Q: The target is a PAS domain-containing protein from Bradyrhizobium.

Target sequence: MQNELHKASVWILGKWLGRIIRYDDRADARTDLAEFGAFEANLAEVTVVDHGADFLISRWGAEIGMLCGGNQRNRRLSELPRPSRGQLRRICVRAMMSRAPAAENAVWAVRGGIWECVMLALPAAGNEDGVSHLLIALLFAPHPLFTDPFQPEDAARAIATPSIDS

Starting minibinder: MKISKFFAKTINALFAFLSQFASPKILKAIYKKFVGLISRVNFDDKDDASKAFKKFLKFIFKKLDEQDED

In silico complex, binder last:
Amino acid sequence: MQNELHKASVWILGKWLGRIIRYDDRADARTDLAEFGAFEANLAEVTVVDHGADFLISRWGAEIGMLCGGNQRNRRLSELPRPSRGQLRRICVRAMMSRAPAAENAVWAVRGGIWECVMLALPAAGNEDGVSHLLIALLFAPHPLFTDPFQPEDAARAIATPSIDS
Amino acid sequence: MKISKFFAKTINALFAFLSQFASPKILKAIYKKFVGLISRVNFDDKDDASKAFKKFLKFIFKKLDEQDED
């Protein structure tokens, strides 16, 4: 299960590299997200506002909305409920300040359970003055604490082909 | 050959992320493949560069699948 989140994260980073190549680090390279395929629903976009003190959400992927309190488009990260507010702001600040992708593992309590989450913040290509936009990927899987005693093969099988209890 | 600072930082982030779960043997194989690719890629030909890095991504997944067998 964690391996599947890691593979998805690598895939997204690889697609982001392809966009950097095609668009020469231009900020607008993020506007066509179709090449991310099914993961497009796990993407959010933010614009840096208030001289870097906050982030305005310009896109909130449908999968994120289903798990995390609906569509948050046109809100600021500071307006999100805890703990996602702090976690997302922290990773966006890290990516903005370093001008490099940032990744963090987290555990999220979302509707219907506890989920493992990999958070990726991808700075859009900026100019000499700084990063103005970021792409955020939020990748979720059920947390292993809801399964029987950990068996690596059984846990991986259950996540890849979840059983139907009823 | 000119490689943007943004591209280099993204590659470094990819390897840093891979190091969280890929073995040193797997990381070394992926790094050698990357170095071989970067020496051949013409970044002025955006289509050729994109194809080359798509193959690189497939190589990464092949190596991660090999690791999963054990």

A: The structures and binding effects discussed here may be plausible, but they are computed, not measured.

Q: What does F61Y, in the binder's third helix, do in the first round?

A: It is predicted to weaken binding. Phe61 rests against the target's Lys7, Val10 and Trp11, whereas the tyrosine variant cannot be placed reliably. The added hydroxyl may suit this largely nonpolar patch poorly. The starting design remains the current lead.

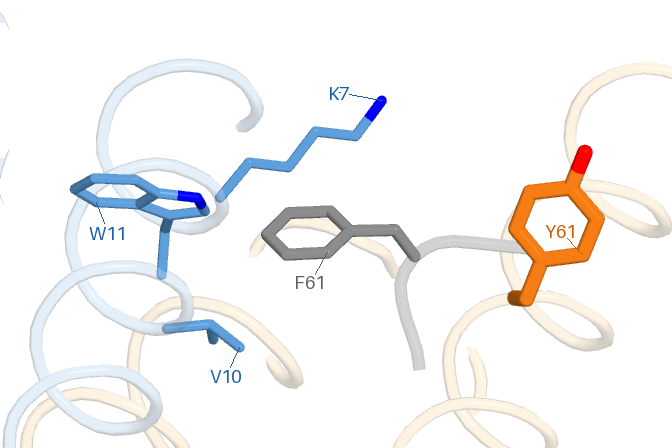
F61Y, overlaid on the earlier pose, with the old side chain gray, the new one orange and target Lys7, Val10 and Trp11 blue. Here and below, any dashes link polar atoms that lie close in one sampled model; the text goes by what most predictions agree on, which may be fewer bonds.

Q: And D65W, further along that helix?

A: Predicted affinity falls, so Asp65 stays. It forms a salt bridge with target Lys7, which a neutral tryptophan cannot replace. That may be the cost, though the variant's position is uncertain.

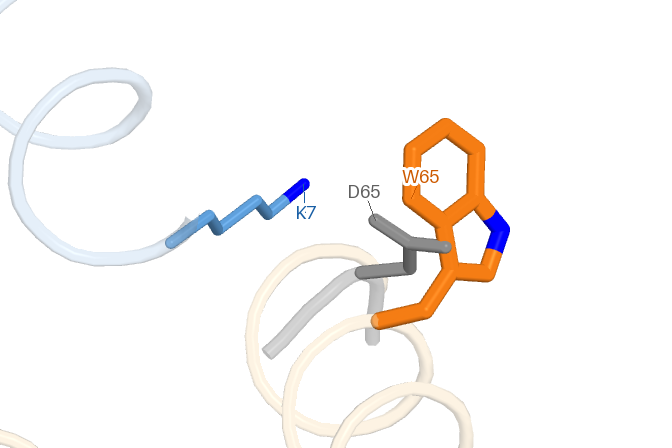
D65W beside target Lys7.

Q: What comes of A13L/K46S?

A: Predicted affinity is essentially unchanged, and neither is kept. In the first helix, leucine extends the binder's contact from target Pro101 to Leu13 and Ala103. In the third, serine gives up the salt bridge from Lys46 to target Asp24 and only grazes Ile21. Binder Ser4 also loses its hydrogen bond to target Asp25. Gains and losses may cancel.

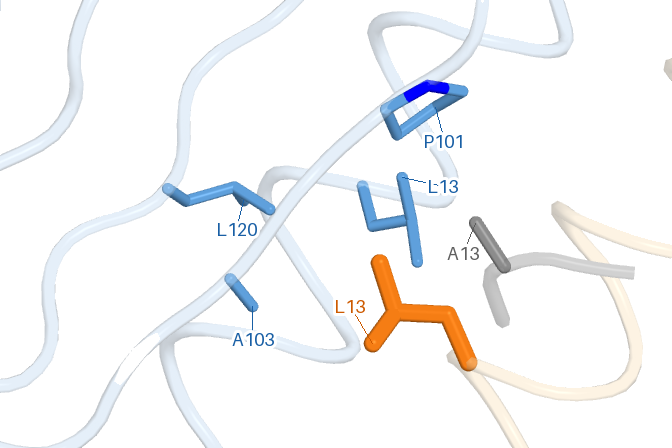
A13L with target Leu13, Pro101, Ala103 and Leu120.

Q: How does T10V/F53M fare?

A: The modelled interaction gets weaker, with no dependable structure, and the pair is dropped. Binder Thr10 sits against target Leu17, Ile20 and Pro101, and Phe53 against Ile21. Valine removes a hydroxyl and methionine removes a ring, but this round cannot separate their effects.

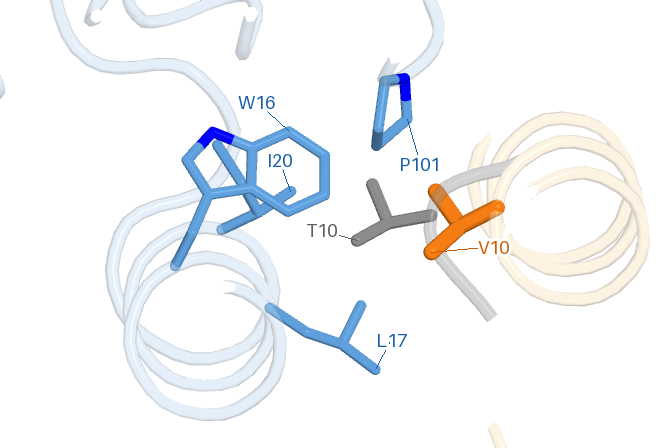
T10V among target Trp16, Leu17, Ile20 and Pro101.

Q: What about S50A, in the third helix?

A: Predicted affinity is lower, so serine stays. It only brushes target Ile21 and Arg22, and the variant has no clear placement. Such faint contacts do not explain the loss.

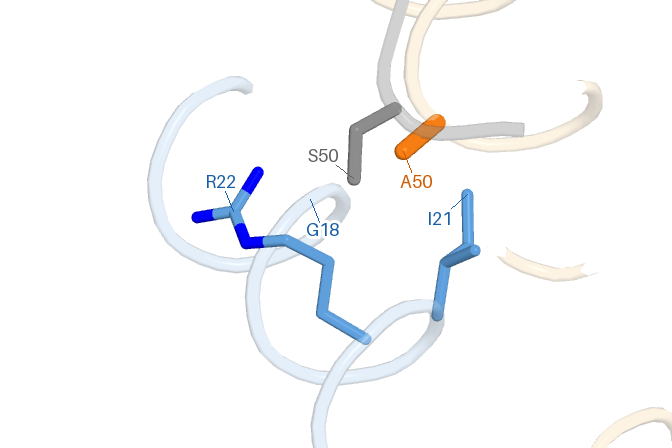
S50A near target Gly18, Ile21 and Arg22.

Q: And F6Y, in the first helix?

A: This substitution is predicted to strengthen binding. Phe6 lies against target Ile20, Asp25 and Pro123 through Ala125. Tyrosine keeps Ile20, Asp25 and Pro123, adds packing against Trp16, and hydrogen-bonds to both Trp16 and the Pro123 backbone. The hydroxyl probably helps because it finds polar partners while the ring stays packed. F6Y joins the current lead.

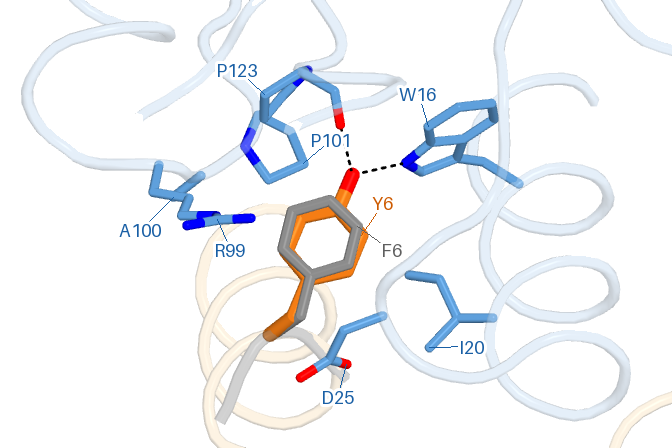
F6Y with target Trp16, Ile20, Asp25, Pro101 and Pro123.

Q: What does F21Y do, in the loop after that helix?

A: Predicted affinity falls sharply, and Phe21 is retained. Its ring leans on target His6, while the variant yields no trustworthy arrangement. A hydroxyl here may lack room or a partner.

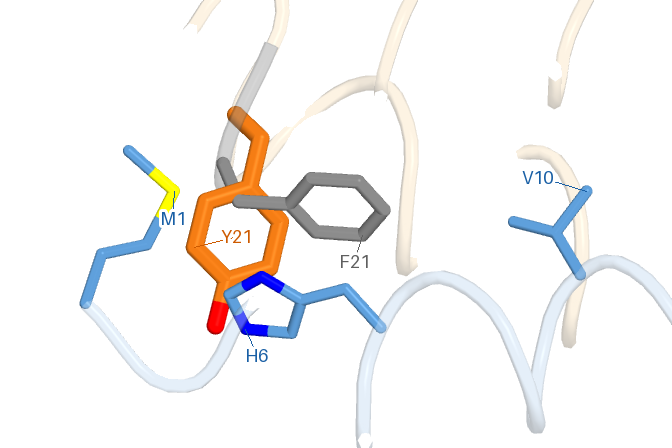
F21Y, overlaid on the earlier pose, near target Met1, His6 and Val10.

Q: How about Q67L, near the binder's C-terminus?

A: The modelled interaction gets much weaker, so glutamine stays. It has no lasting contact with the target, and the leucine variant's placement is unresolved, leaving the result unexplained.

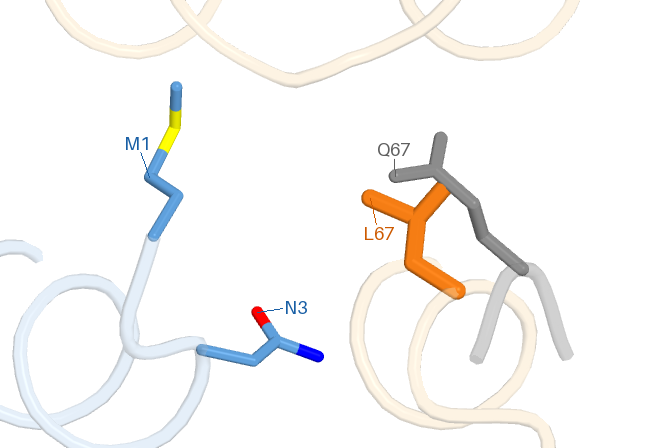
Q67L near target Met1 and Asn3.

Q: What follows from L18R, in the first helix?

A: It is predicted to diminish binding greatly and is set aside. Leu18 touches target Val10 only lightly, and the variant has no reliable pose. A charge may be unwelcome beside that nonpolar residue, or may disturb the binder's own packing.

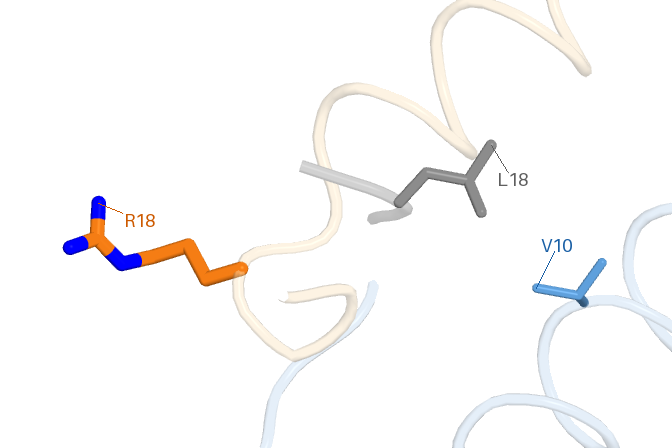
L18R, overlaid on the earlier pose, beside target Val10.

Q: And L14V/F17Y, both in that helix?

A: Predicted affinity is lower, and neither carries forward. Binder Leu14 meets target Leu13, while Phe17 covers His6, Ser9, Val10 and Ala103. Valine has less reach and tyrosine adds polar bulk. Either could be responsible, and the new contacts are uncertain.

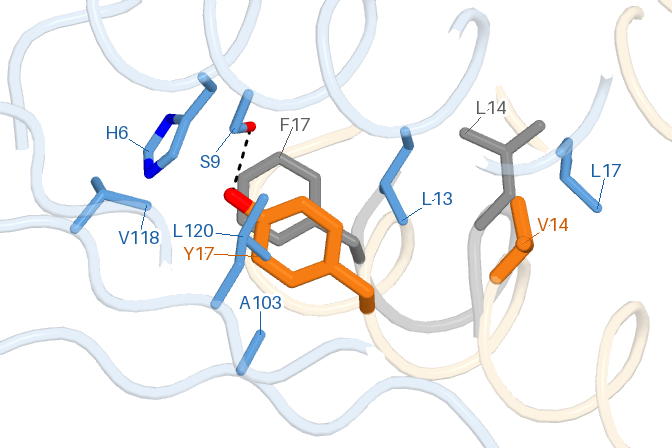
L14V/F17Y with target His6, Ser9, Leu13, Leu17 and Ala103.

Q: What does Q20P/F61T give?

A: A far weaker modelled interaction, without a convincing structure, so both are discarded. Binder Gln20 just reaches target Asn105, and proline could distort the first helix there. Threonine removes the ring that covers target Lys7, Val10 and Trp11. The blame cannot be divided.

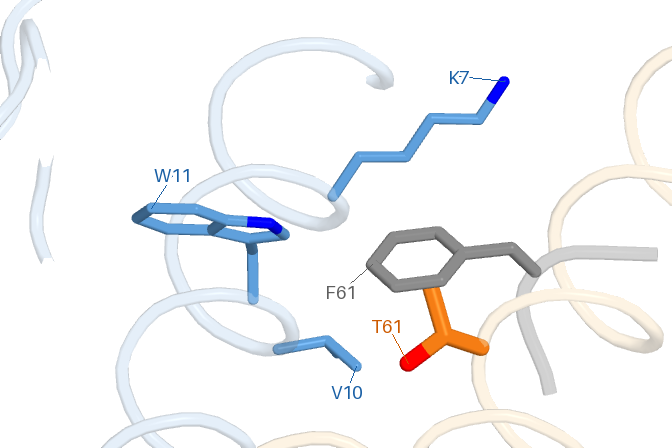
F61T, overlaid on the earlier pose, with target Lys7, Val10 and Trp11.

Q: What about F53M alone?

A: Predicted affinity falls steeply, and Phe53 stays. It packs against target Ile21, and the variant cannot be positioned with confidence. A flexible methionine may be a poor stand-in for the rigid ring. This substitution could account for the earlier T10V/F53M loss, leaving the effect of T10V unknown.

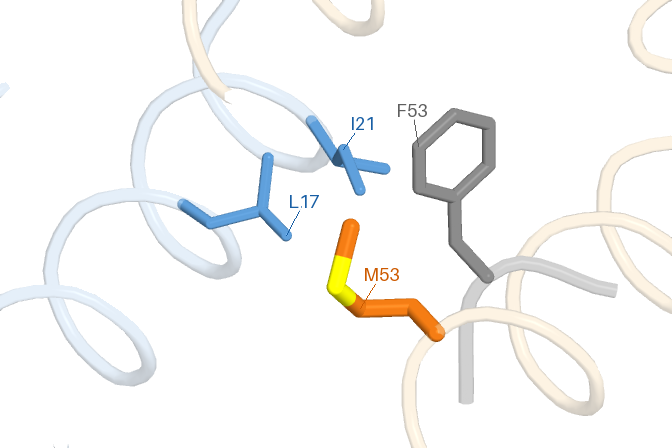
F53M beside target Leu17 and Ile21.

Q: And L14P?

A: It is predicted to weaken binding severely, so the current lead stands. Binder Leu14 contacts target Leu13, and no clear complex emerges with proline. Like valine, proline shortens the side chain, and it probably also disrupts the helix, since it lacks a backbone NH.

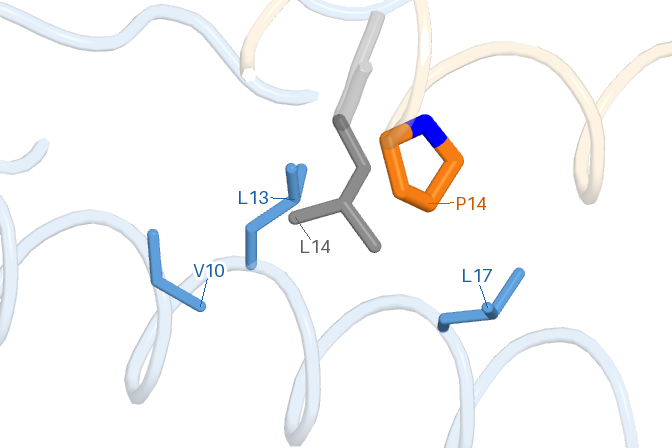
L14P with target Val10, Leu13 and Leu17.

Q: How does F17K turn out?

A: Predicted affinity rises substantially, making this the current lead. Lysine keeps the ring's contacts with target His6, Ser9 and Val10, loses Ala103 and hydrogen-bonds to Asn105. Binder Phe21 gains contact with target Asn3, Lys7 and Val10, although Asp65 loses its salt bridge to Lys7 and Asp68 its hydrogen bond to Asn3. Replacing the bulky ring may let this end of the helix settle more closely.

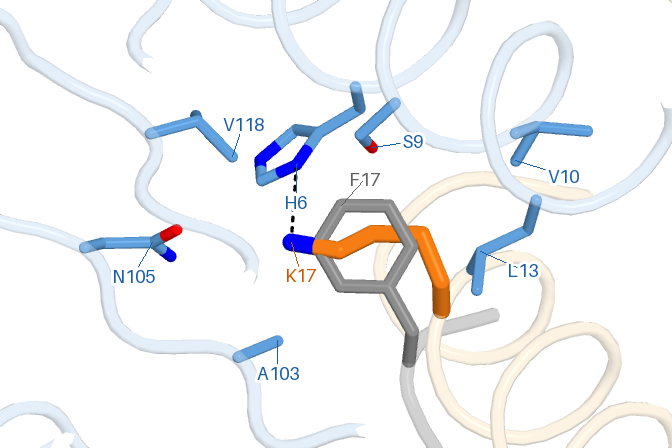
F17K with target His6, Ser9, Val10, Ala103 and Asn105.

Q: What happens with K17I/L57M?

A: The pair is predicted to boost binding, and both enter the current lead. Binder Ile17 packs against target Ser9, Val10 and Ala103, giving up His6 and Asn105, while binder Gln20 now hydrogen-bonds to Asn105. In the third helix, Met57 touches only target Gly14, where leucine also reached Trp11 and Lys15. Binder Leu14 gains contact with target Leu17, and Phe43 with Ile21. Neither substitution can be credited alone, but position 17 evidently does not need a charge.

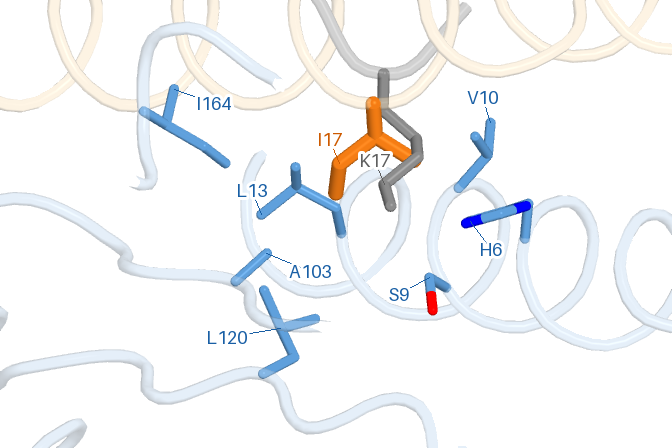
K17I with target His6, Ser9, Val10, Leu13 and Ala103.

Q: And L18K?

A: Predicted affinity is much lower, and leucine stays. Leu18 now packs against target Val10, while the lysine variant has no credible placement. Together with L18R, this suggests that the position tolerates a long, positive side chain poorly.

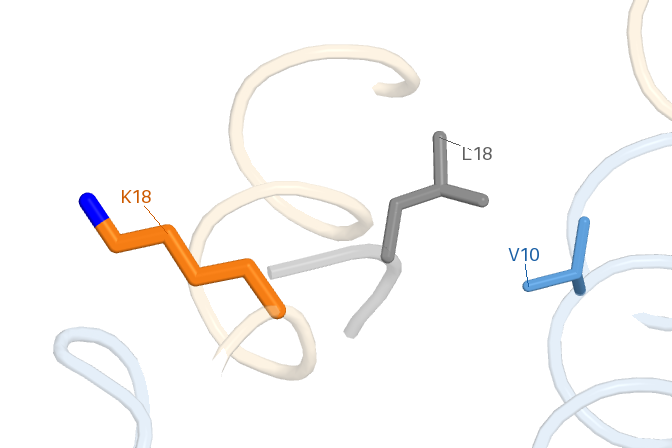
L18K, overlaid on the earlier pose, beside target Val10.

Q: Which design is best overall?

A: The one carrying F6Y/F17I/L57M. Its predicted affinity is far higher than that of the start, and its interface is modelled with confidence.

Final sequence: MKISKYFAKTINALFAILSQFASPKILKAIYKKFVGLISRVNFDDKDDASKAFKKFMKFIFKKLDEQDED

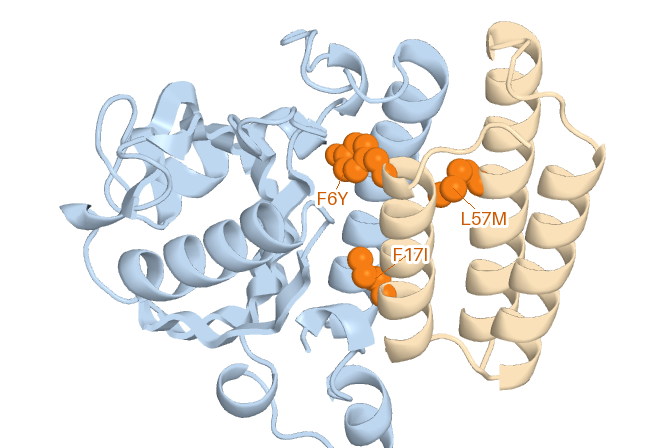
The final complex, with the target pale blue, the binder pale orange and side chains that differ from the start as orange spheres.

Q: What does this target want from a binder?

A: The predictions favor a mostly nonpolar face along the target helix that bears Val10, Leu13, Leu17, Ile20 and Ile21. The binder supplies this through Phe7, Thr10, Ile11, Leu14 and Leu18, with phenylalanines at 21, 53 and 61 and Met57 over target Gly14. Some of these, including Phe7 and Ile11, are supported only by their contacts.

Position 6 favors tyrosine, whose hydroxyl reaches target Trp16 and the Pro123 backbone. Position 17 does better with a non-aromatic side chain that still packs against target Ser9 and Val10. Around the edges, binder Gln20 hydrogen-bonds to target His6 and Asn105, Lys46 pairs with Asp24, and Asp65 and Asp68 pair with Lys7.

The predictions argue against tyrosine at 21 or 61, methionine at 53, positive charge at 18, tryptophan at 65 and proline within the first helix. They also favor keeping Ser50 and Gln67, for reasons their contacts do not reveal.